Target, an AraC family transcriptional regulator from Pseudomonas cavernicola (possibly a single domain of it): MAQGGSSYVEVLDRARFAISRMLLKETELSIKLIAELIGYSDAASFNRAFRRWTASTPQGWRLERQLRA

Starting binder, a nanobody of 126 residues: QVQLVESGGGLVQPGGSLRLSCAASGSDFSSSHMGWYRQAPGKQRELVAHISDTGFIDYADSVKGRFTISRDNAKNTVYLQMNSLKPEDTAVYYCNERKFSDDDDGGPPDPGSQSWGQGTQVTVSS

Structure prediction before any mutation:
Amino acid sequence: MAQGGSSYVEVLDRARFAISRMLLKETELSIKLIAELIGYSDAASFNRAFRRWTASTPQGWRLERQLRA
Amino acid sequence: QVQLVESGGGLVQPGGSLRLSCAASGSDFSSSHMGWYRQAPGKQRELVAHISDTGFIDYADSVKGRFTISRDNAKNTVYLQMNSLKPEDTAVYYCNERKFSDDDDGGPPDPGSQSWGQGTQVTVSS
Repeated sequence: MAQGGSSYVEVLDRARFAISRMLLKETELSIKLIAELIGYSDAASFNRAFRRWTASTPQGWRLERQLRA
Repeated sequence: QVQLVESGGGLVQPGGSLRLSCAASGSDFSSSHMGWYRQAPGKQRELVAHISDTGFIDYADSVKGRFTISRDNAKNTVYLQMNSLKPEDTAVYYCNERKFSDDDDGGPPDPGSQSWGQGTQVTVSS
């Protein structure tokens, strides 16, 4: 198991995952701005990653969580 | 062809625990995204928990802190540990396998990119 290279990429992806969910839930920042803040070149790349992480779009995920209040 | 077989459902009292298992065959499990969904009578099927091929996990808010999804790639199995069960958790629980590609543009997944198990009943009743 190539833990060294996987460790770097895994740590970055885990951080992006945690931060993106926090920003989506706790702020009104646009999807595009969130993508830029966490290091994606564009919203489409962020959308792909987020769907891979959660099976949901960032917008859909946000709406579901923010409406609980 | 992918086959998903759920097990571990049953009748349990409120506050109790159950562990569901879903054994997969006929696919490259380690590259598959796995999930648990549930459907109560007269209600829409809803996501309970999702675990990506690389271990990213997300939960529905209604189960967060009580349920834990995990996977064992060596056994081609995904698990759902359900603790602190409530009557509102009563439902048929379905295992789901999805395939995603890197060139997916974030649209809805193709219907043929998913496989479902037959479901296992969980009943939480005093």

The site on the target is largely helical and rich in arginine. One helical stretch presents D13, R14, F17, R21 and K25, and another presents R51, R52, W53 and T54. A loop through A55, S56 and T57 leads on to the helical residues G60, W61, L63, E64, R65 and R68. Both chains are numbered sequentially, without an antibody numbering scheme.

All structures and binding outcomes here are computed predictions, and none comes from a laboratory measurement. Each mutant is made from the best design so far, called the reference, and is compared with it. Substitutions are always in the binder.

Problem: Binder G55, in CDR2, hydrogen bonds to target R14 through its backbone. What does G55->Y do?

Solution: Predicted binding is stronger, and this mutant becomes the reference. Y55 makes the same backbone bond, while binder E46 now lies near target E64, a like charge. Neither contact explains the gain. Possibly, replacing a flexible glycine steadies the loop.

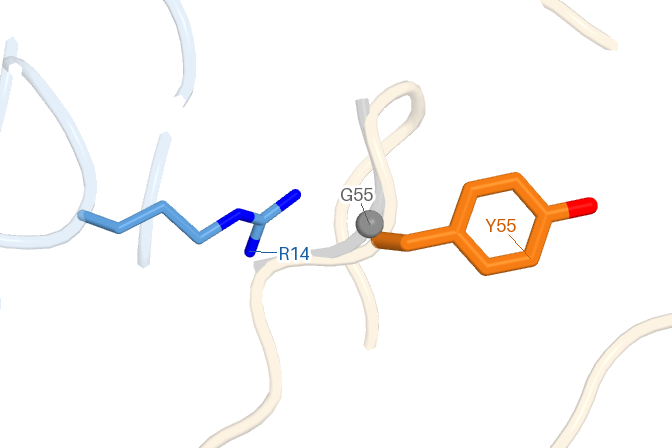
G55->Y beside target R14, with the old side chain in gray, the new one in orange and target residues in blue. These views use one predicted model apiece and draw its polar contacts as dashes; a bond that most other predictions lack is treated as absent in the text.

Problem: In CDR1, binder H33 lies against target R52 and hydrogen bonds to its backbone. How does H33->F compare?

Solution: Predicted binding is about the same, so the reference stays. F33 loses the hydrogen bond but touches target R52 and A55. Elsewhere, binder D104 settles against target R51 and binder E46 leaves target E64, while binder H50 and D58 lose their packing on target A55 and T54, respectively. The gains and losses may simply cancel.

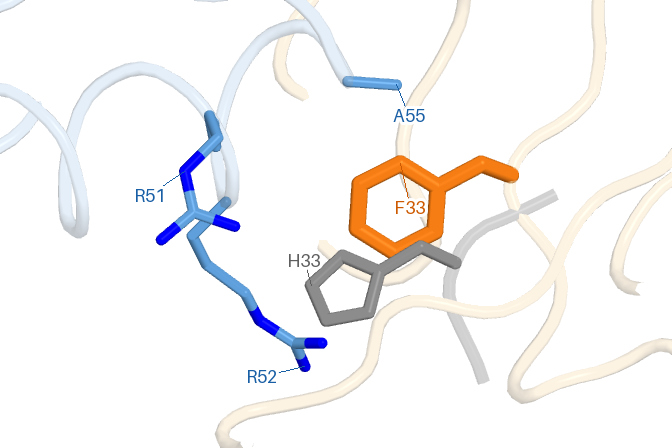
H33->F with target R51, R52 and A55.

Problem: Binder Y55 holds target R14 by a backbone hydrogen bond. What follows from Y55->E, which puts an acid near that arginine?

Solution: There is no real change in predicted binding, and Y55 is retained. E55 keeps the backbone bond and forms no salt bridge. Since such different side chains serve equally well, the earlier gain probably owes more to replacing glycine than to the tyrosine ring.

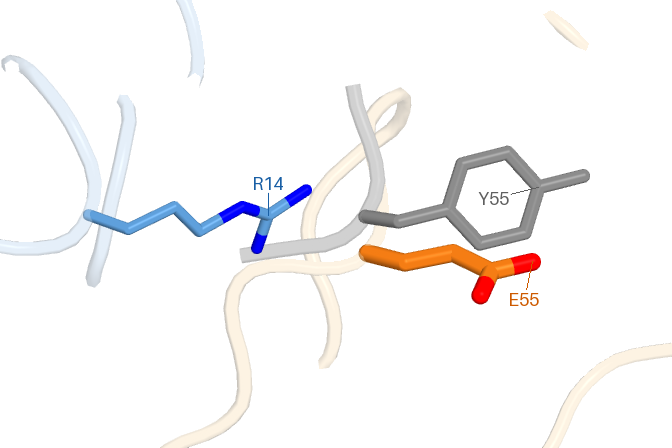
Y55->E with target R14.

Problem: The ring of binder F56, in CDR2, nestles against target D13, R14, F17 and W53. What is the effect of F56->I?

Solution: Predicted binding is far weaker, and F56 stays. The mutant cannot be placed on the target with confidence, so its contacts are unknown. Isoleucine is also hydrophobic, but its smaller, branched shape probably cannot replace a flat ring against the target's aromatic side chains.

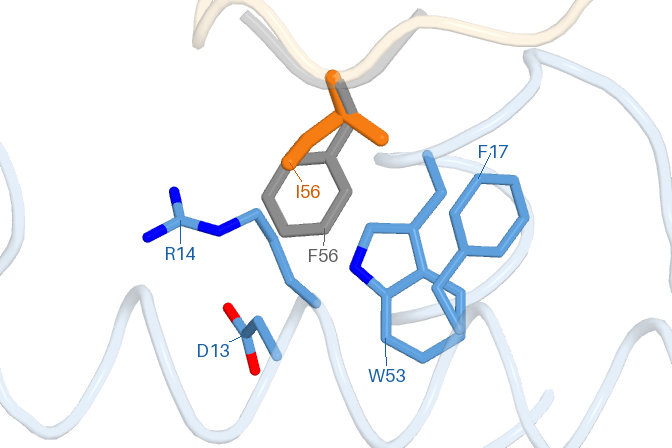
F56->I among target D13, R14, F17 and W53.

Problem: Binder D58, in CDR2, forms salt bridges with target R21 and R65, hydrogen bonds to target W61 and touches target T54. How does D58->N fare?

Solution: The mutant is rejected, with far weaker predicted binding and no reliable model of the complex. Asparagine has nearly the shape of aspartate but no charge, which suggests that the negative charge between the target's arginines is what matters.

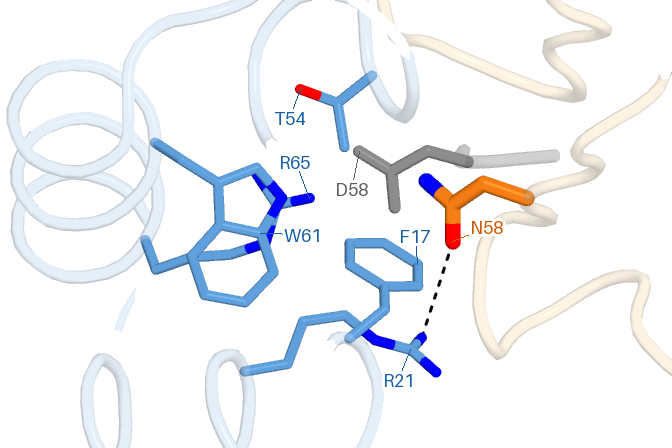
D58->N with target F17, R21, T54, W61 and R65.

Problem: In CDR3, binder R98 sits near the like charge of target R51, and binder F100 rests on target R51 and R52. Binder D104 forms a salt bridge with target R51 and a backbone hydrogen bond to target R48, while binder G106 grazes target N47, R48, R51 and T57. What comes of R98->L + F100->D + D104->E + G106->S?

Solution: Predicted binding is weaker, and none of the substitutions is kept. The binder's position becomes uncertain. Losing the F100 ring or lengthening the acid at 104 could outweigh any relief from charge repulsion, but these effects cannot be separated here.

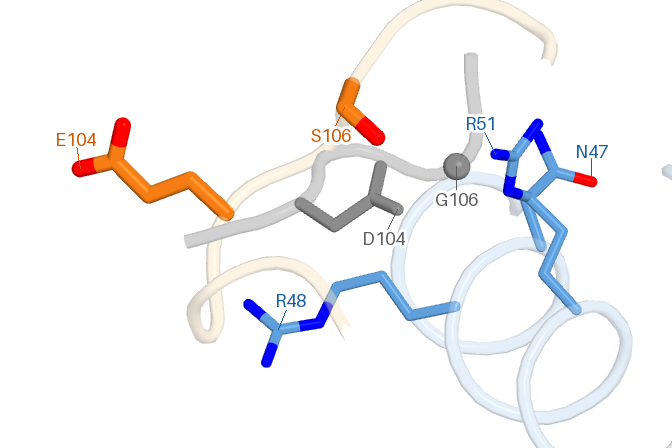
D104->E + G106->S, overlaid on the reference pose, with target N47, R48 and R51.

Problem: Binder D58 bridges target R21 and R65, binder F100 lies on target R51 and R52, binder D104 pairs with target R51, and binder P108 just brushes that same arginine. What happens with D58->L + F100->Y + D104->W + P108->S?

Solution: Predicted binding is far weaker, and the reference stands. No trustworthy pose emerges. The mutant removes acids that pair with target arginines, and given the D58->N result, losing the charge at 58 might be enough. The other substitutions cannot be judged individually.

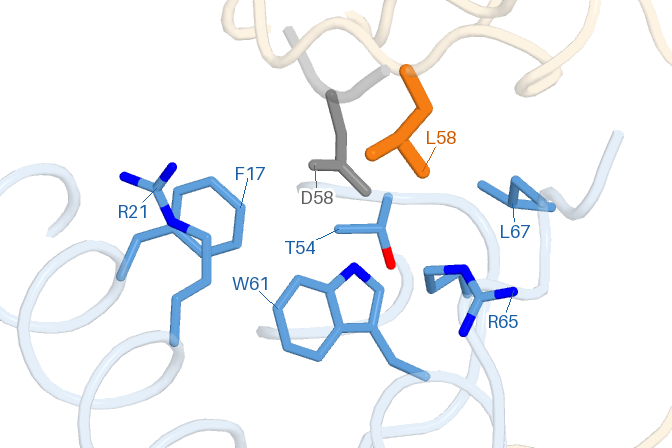
D58->L with target F17, R21, T54, W61, R65 and L67.

Problem: Binder P108, in CDR3, makes only glancing contact with target R51. What does P108->Y do by itself?

Solution: It gives stronger predicted binding and is carried forward. Y108 packs against target R51, although binder D104 gives up its salt bridge to that residue. An aromatic ring offers arginine a broad surface, which may more than repay the lost ion pair. Removing proline could also let the loop settle differently.

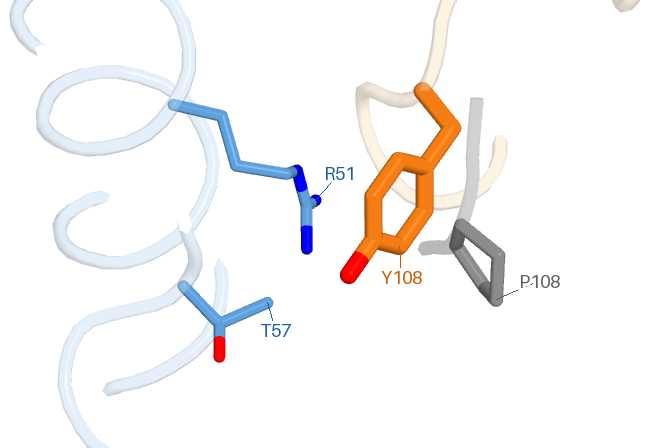
P108->Y with target R51 and T57, the earlier binder overlaid on the new pose.

Problem: Binder F56 sits against target D13, R14, F17 and W53, and its neighbor I57 lightly touches target F17 and R21. Binder F100 covers target R51 and R52, and binder Y108 leans on target R51. How does F56->L + I57->W + F100->Y + Y108->K compare?

Solution: With far weaker predicted binding, this mutant is set aside. Its placement is too uncertain to read contacts from. It removes the ring at 56, as F56->I does, and puts a positive charge near target R51. Either could be costly, but no single substitution can be assigned the loss.

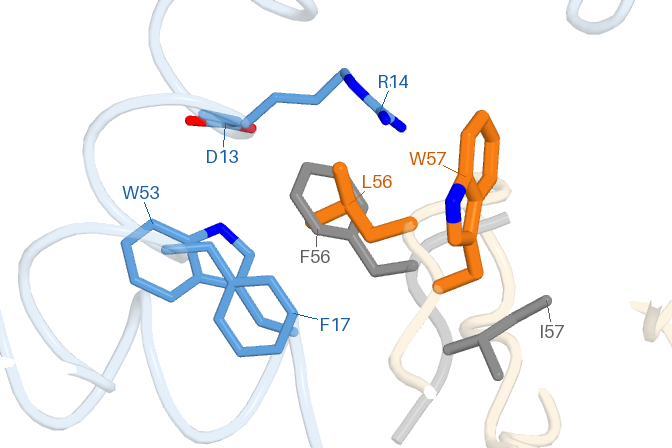
F56->L + I57->W with target D13, R14, F17 and W53.

Problem: Binder H33 contacts target R52, and binder H50, in CDR2, rests on target T54 and A55. In CDR3, R98 only skims target A55, and the backbone of S101 hydrogen bonds to target R52. What results from H33->F + H50->Q + R98->Y + S101->D?

Solution: Predicted binding is stronger, and all four substitutions enter the reference. F33 spreads across target R52, W53, T54 and A55. Q50 touches target T54 and hydrogen bonds to its backbone, and Y98 lies on target A55. Binder D101 and D104 now make backbone hydrogen bonds to target R51, while binder Y108 leaves it.

Closer packing and a more negative CDR3 plausibly suit this basic surface. H33->F alone makes little difference in the earlier mutant, so the gain seems to need one or more of the other changes, though which is unknown.

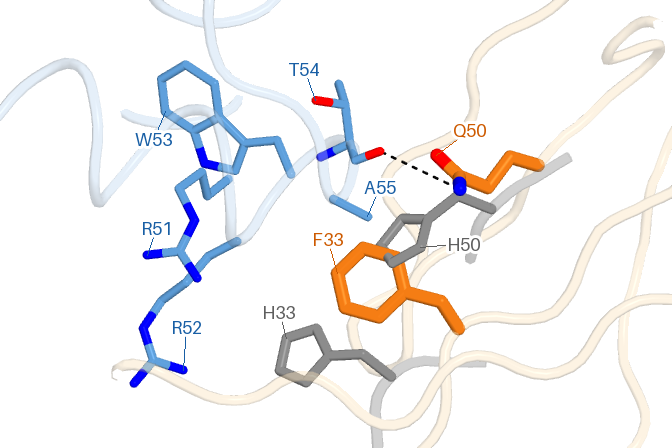
H33->F + H50->Q with target R51, R52, W53, T54 and A55.

Problem: Binder D101 hydrogen bonds to target R51 through its backbone. What is the effect of D101->E, which keeps the charge and adds a methylene group?

Solution: Predicted binding is weaker, so D101 remains. E101 loses the bond and hardly reaches target R51, although the backbone of binder I57 gains a bond to target R21. Serine and aspartate both support a backbone bond from this position, so a short side chain may favor the loop shape that allows it.

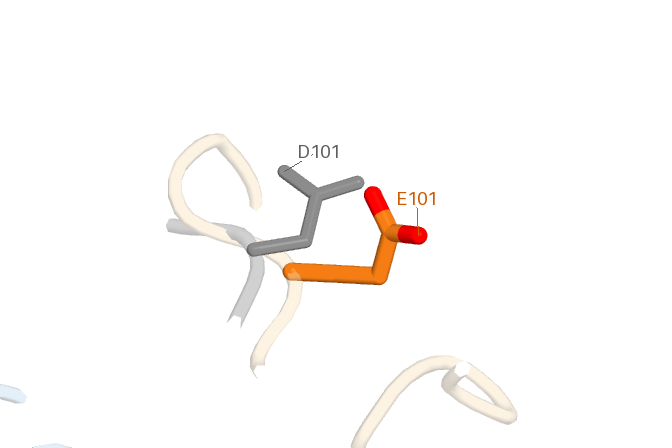
Close-up of D101->E, with no target residue near enough to be drawn.

Problem: Binder Q50 lies against target T54 and hydrogen bonds to its backbone. How does Q50->Y fare?

Solution: Far weaker binding is predicted, and Q50 is kept. The complex no longer has a dependable pose. Histidine and glutamine are both accommodated here, so tyrosine is probably too bulky for the space beside target T54.

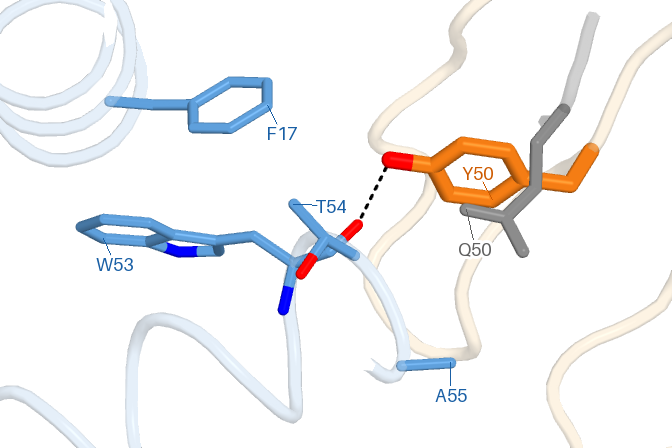
Q50->Y with target F17, W53, T54 and A55.

Problem: Binder D58 still pairs with target R21 and R65, and it now packs against target W61 as well as hydrogen bonding to it. What does D58->F do?

Solution: Predicted binding becomes far weaker, and the reference is unchanged. No convincing arrangement of the complex is found. A ring could in principle stack with tryptophan or arginine, but it supplies neither a negative charge nor a good hydrogen bond acceptor, and it may crowd the site.

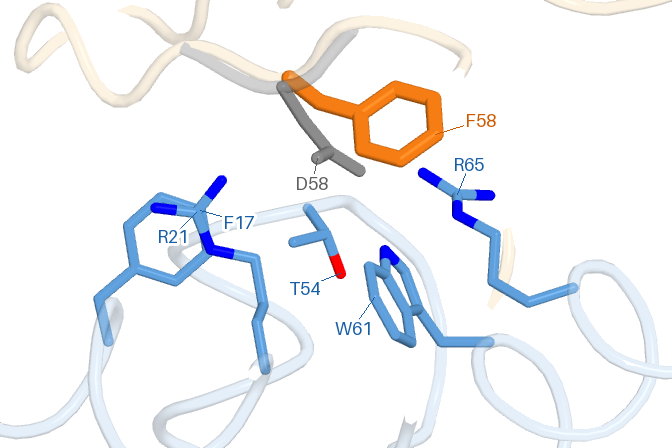
D58->F, overlaid on the reference pose, with target F17, R21, T54, W61 and R65.

Problem: The backbone of binder D104 hydrogen bonds to target R51. What follows from D104->E alone?

Solution: The result is weaker predicted binding, and D104 stays. E104 has no persistent contact with the target, and binder D101 also loses its bond to target R51. Binder Y108 returns to that arginine and binder I57 bonds to target R21, evidently without making up the difference. The longer acid likely disturbs the shape of CDR3, and it may have contributed to the loss in the earlier combination containing it.

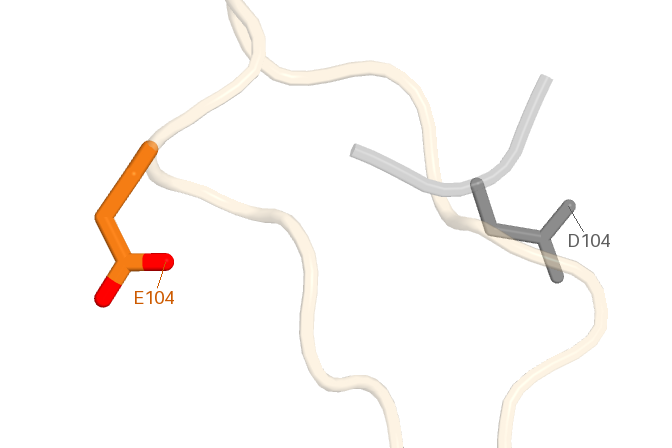
D104->E, with the earlier binder overlaid on the new pose and no target residue near enough to be drawn.

Problem: Binder G107, in CDR3, makes a backbone-to-backbone hydrogen bond with target T57. How does G107->A compare?

Solution: Predicted binding is stronger, and this mutant takes over as the reference. A107 makes the same bond, so the contacts do not account for the gain. Alanine restricts the backbone more than glycine does and may help hold the loop in its bound shape.

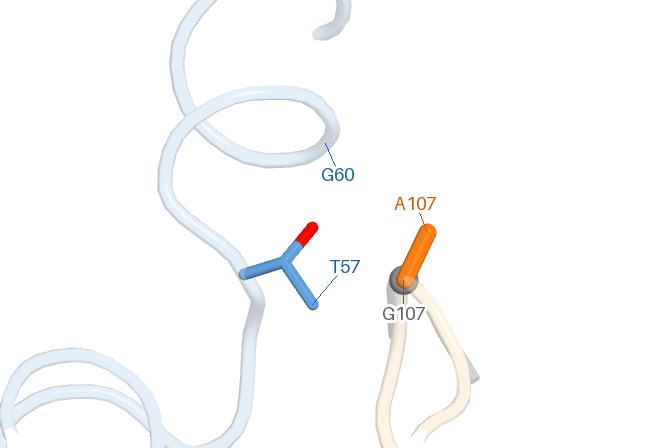
G107->A with target T57 and G60.

Problem: Binder F33 lies across target R52, W53, T54 and A55. What happens with F33->W?

Solution: The mutant shows far weaker predicted binding and is dropped. Where it would sit on the target is unclear. Histidine and phenylalanine both fit at this position, which suggests room for a single ring but not for the fused rings of tryptophan.

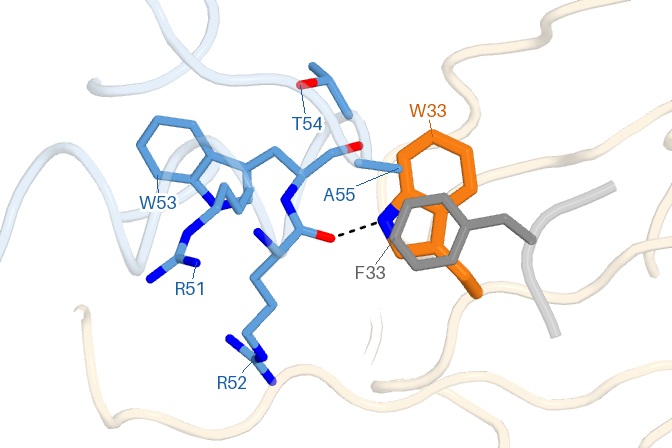
F33->W with target R51, R52, W53, T54 and A55.

Problem: Binder D58 keeps its contacts with target R21, R65 and W61, but CDR1, CDR2 and CDR3 have all changed since asparagine was first tried there. What does D58->N do in this reference?

Solution: Predicted binding is again far weaker, and D58 is retained. Once more the binder cannot be reliably positioned. The gains elsewhere apparently do not compensate for losing this charge.

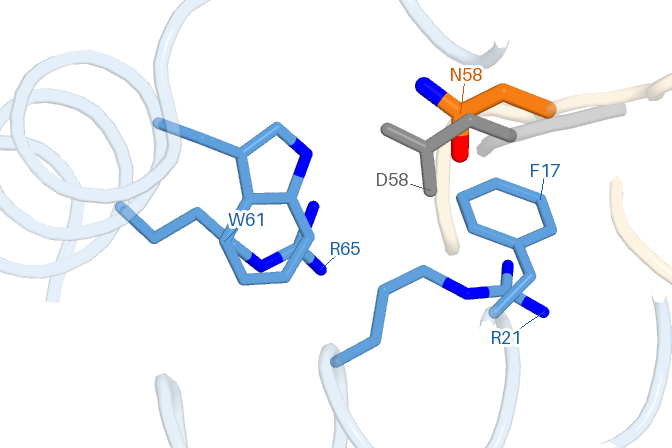
D58->N with target F17, R21, W61 and R65.

Problem: Binder T54, in CDR2, hydrogen bonds to target R14 through its backbone. What is the effect of T54->G?

Solution: Predicted binding is weaker, and the threonine stays. G54 preserves the backbone bond, but neighboring binder D53 loses its salt bridge with target R52. Glycine may loosen the turn that positions this aspartate.

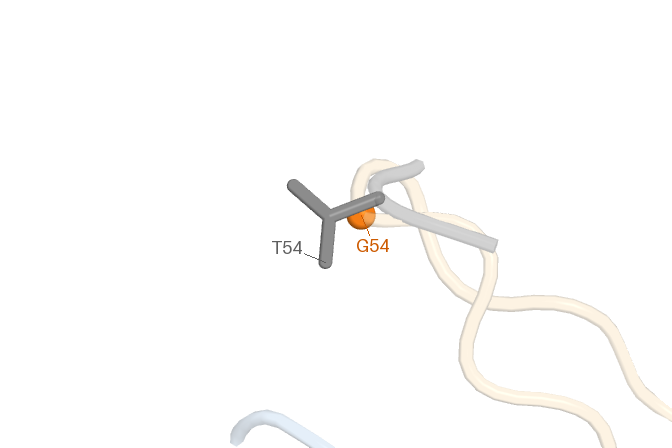
Close-up of T54->G, with no target residue near enough to be drawn.

The best design overall is the G107->A mutant, which differs from the start by H33->F + H50->Q + G55->Y + R98->Y + S101->D + G107->A + P108->Y. Its predicted binding is far stronger than that of the starting binder, and its interface is modelled with confidence.

Final binder: QVQLVESGGGLVQPGGSLRLSCAASGSDFSSSFMGWYRQAPGKQRELVAQISDTYFIDYADSVKGRFTISRDNAKNTVYLQMNSLKPEDTAVYYCNEYKFDDDDDGAYPDPGSQSWGQGTQVTVSS

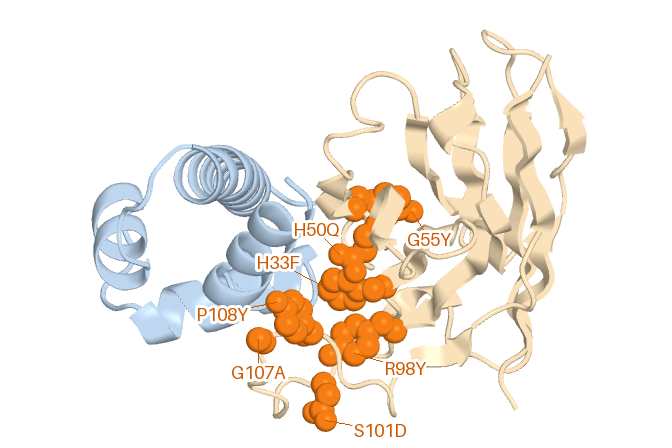
The whole final complex, with the target in pale blue, the binder in pale orange and the side chains that differ from the start as orange spheres.

Against this target, the predictions favor a CDR2 with an aspartate at 58, paired with target R21, R65 and W61, and a phenylalanine at 56, packed against target D13, R14, F17 and W53. Beside target R52 through A55, they favor a single ring at binder position 33 and a moderately sized polar residue such as glutamine at 50. Binder positions 54 and 55 hold target R14 through their backbones and do better with a side chain than with glycine, while binder D53 pairs with target R52.

In CDR3, the predictions favor aspartate over glutamate at 101 and 104, whose backbones bond to target R51. They also favor alanine at 107, against target T57, and tyrosine at 108, which ends up touching target G60 and bonding to its backbone. Binder Y98 on target A55 and binder F100 on target R51 and R52 add aromatic packing, though neither is tested alone.

The changes to avoid, on these predictions, are removing the charge at 58, replacing the ring at 56 with an aliphatic side chain, placing larger rings at 33 or 50, lengthening the acids at 101 or 104, and leaving glycine at 54, 55 or 107.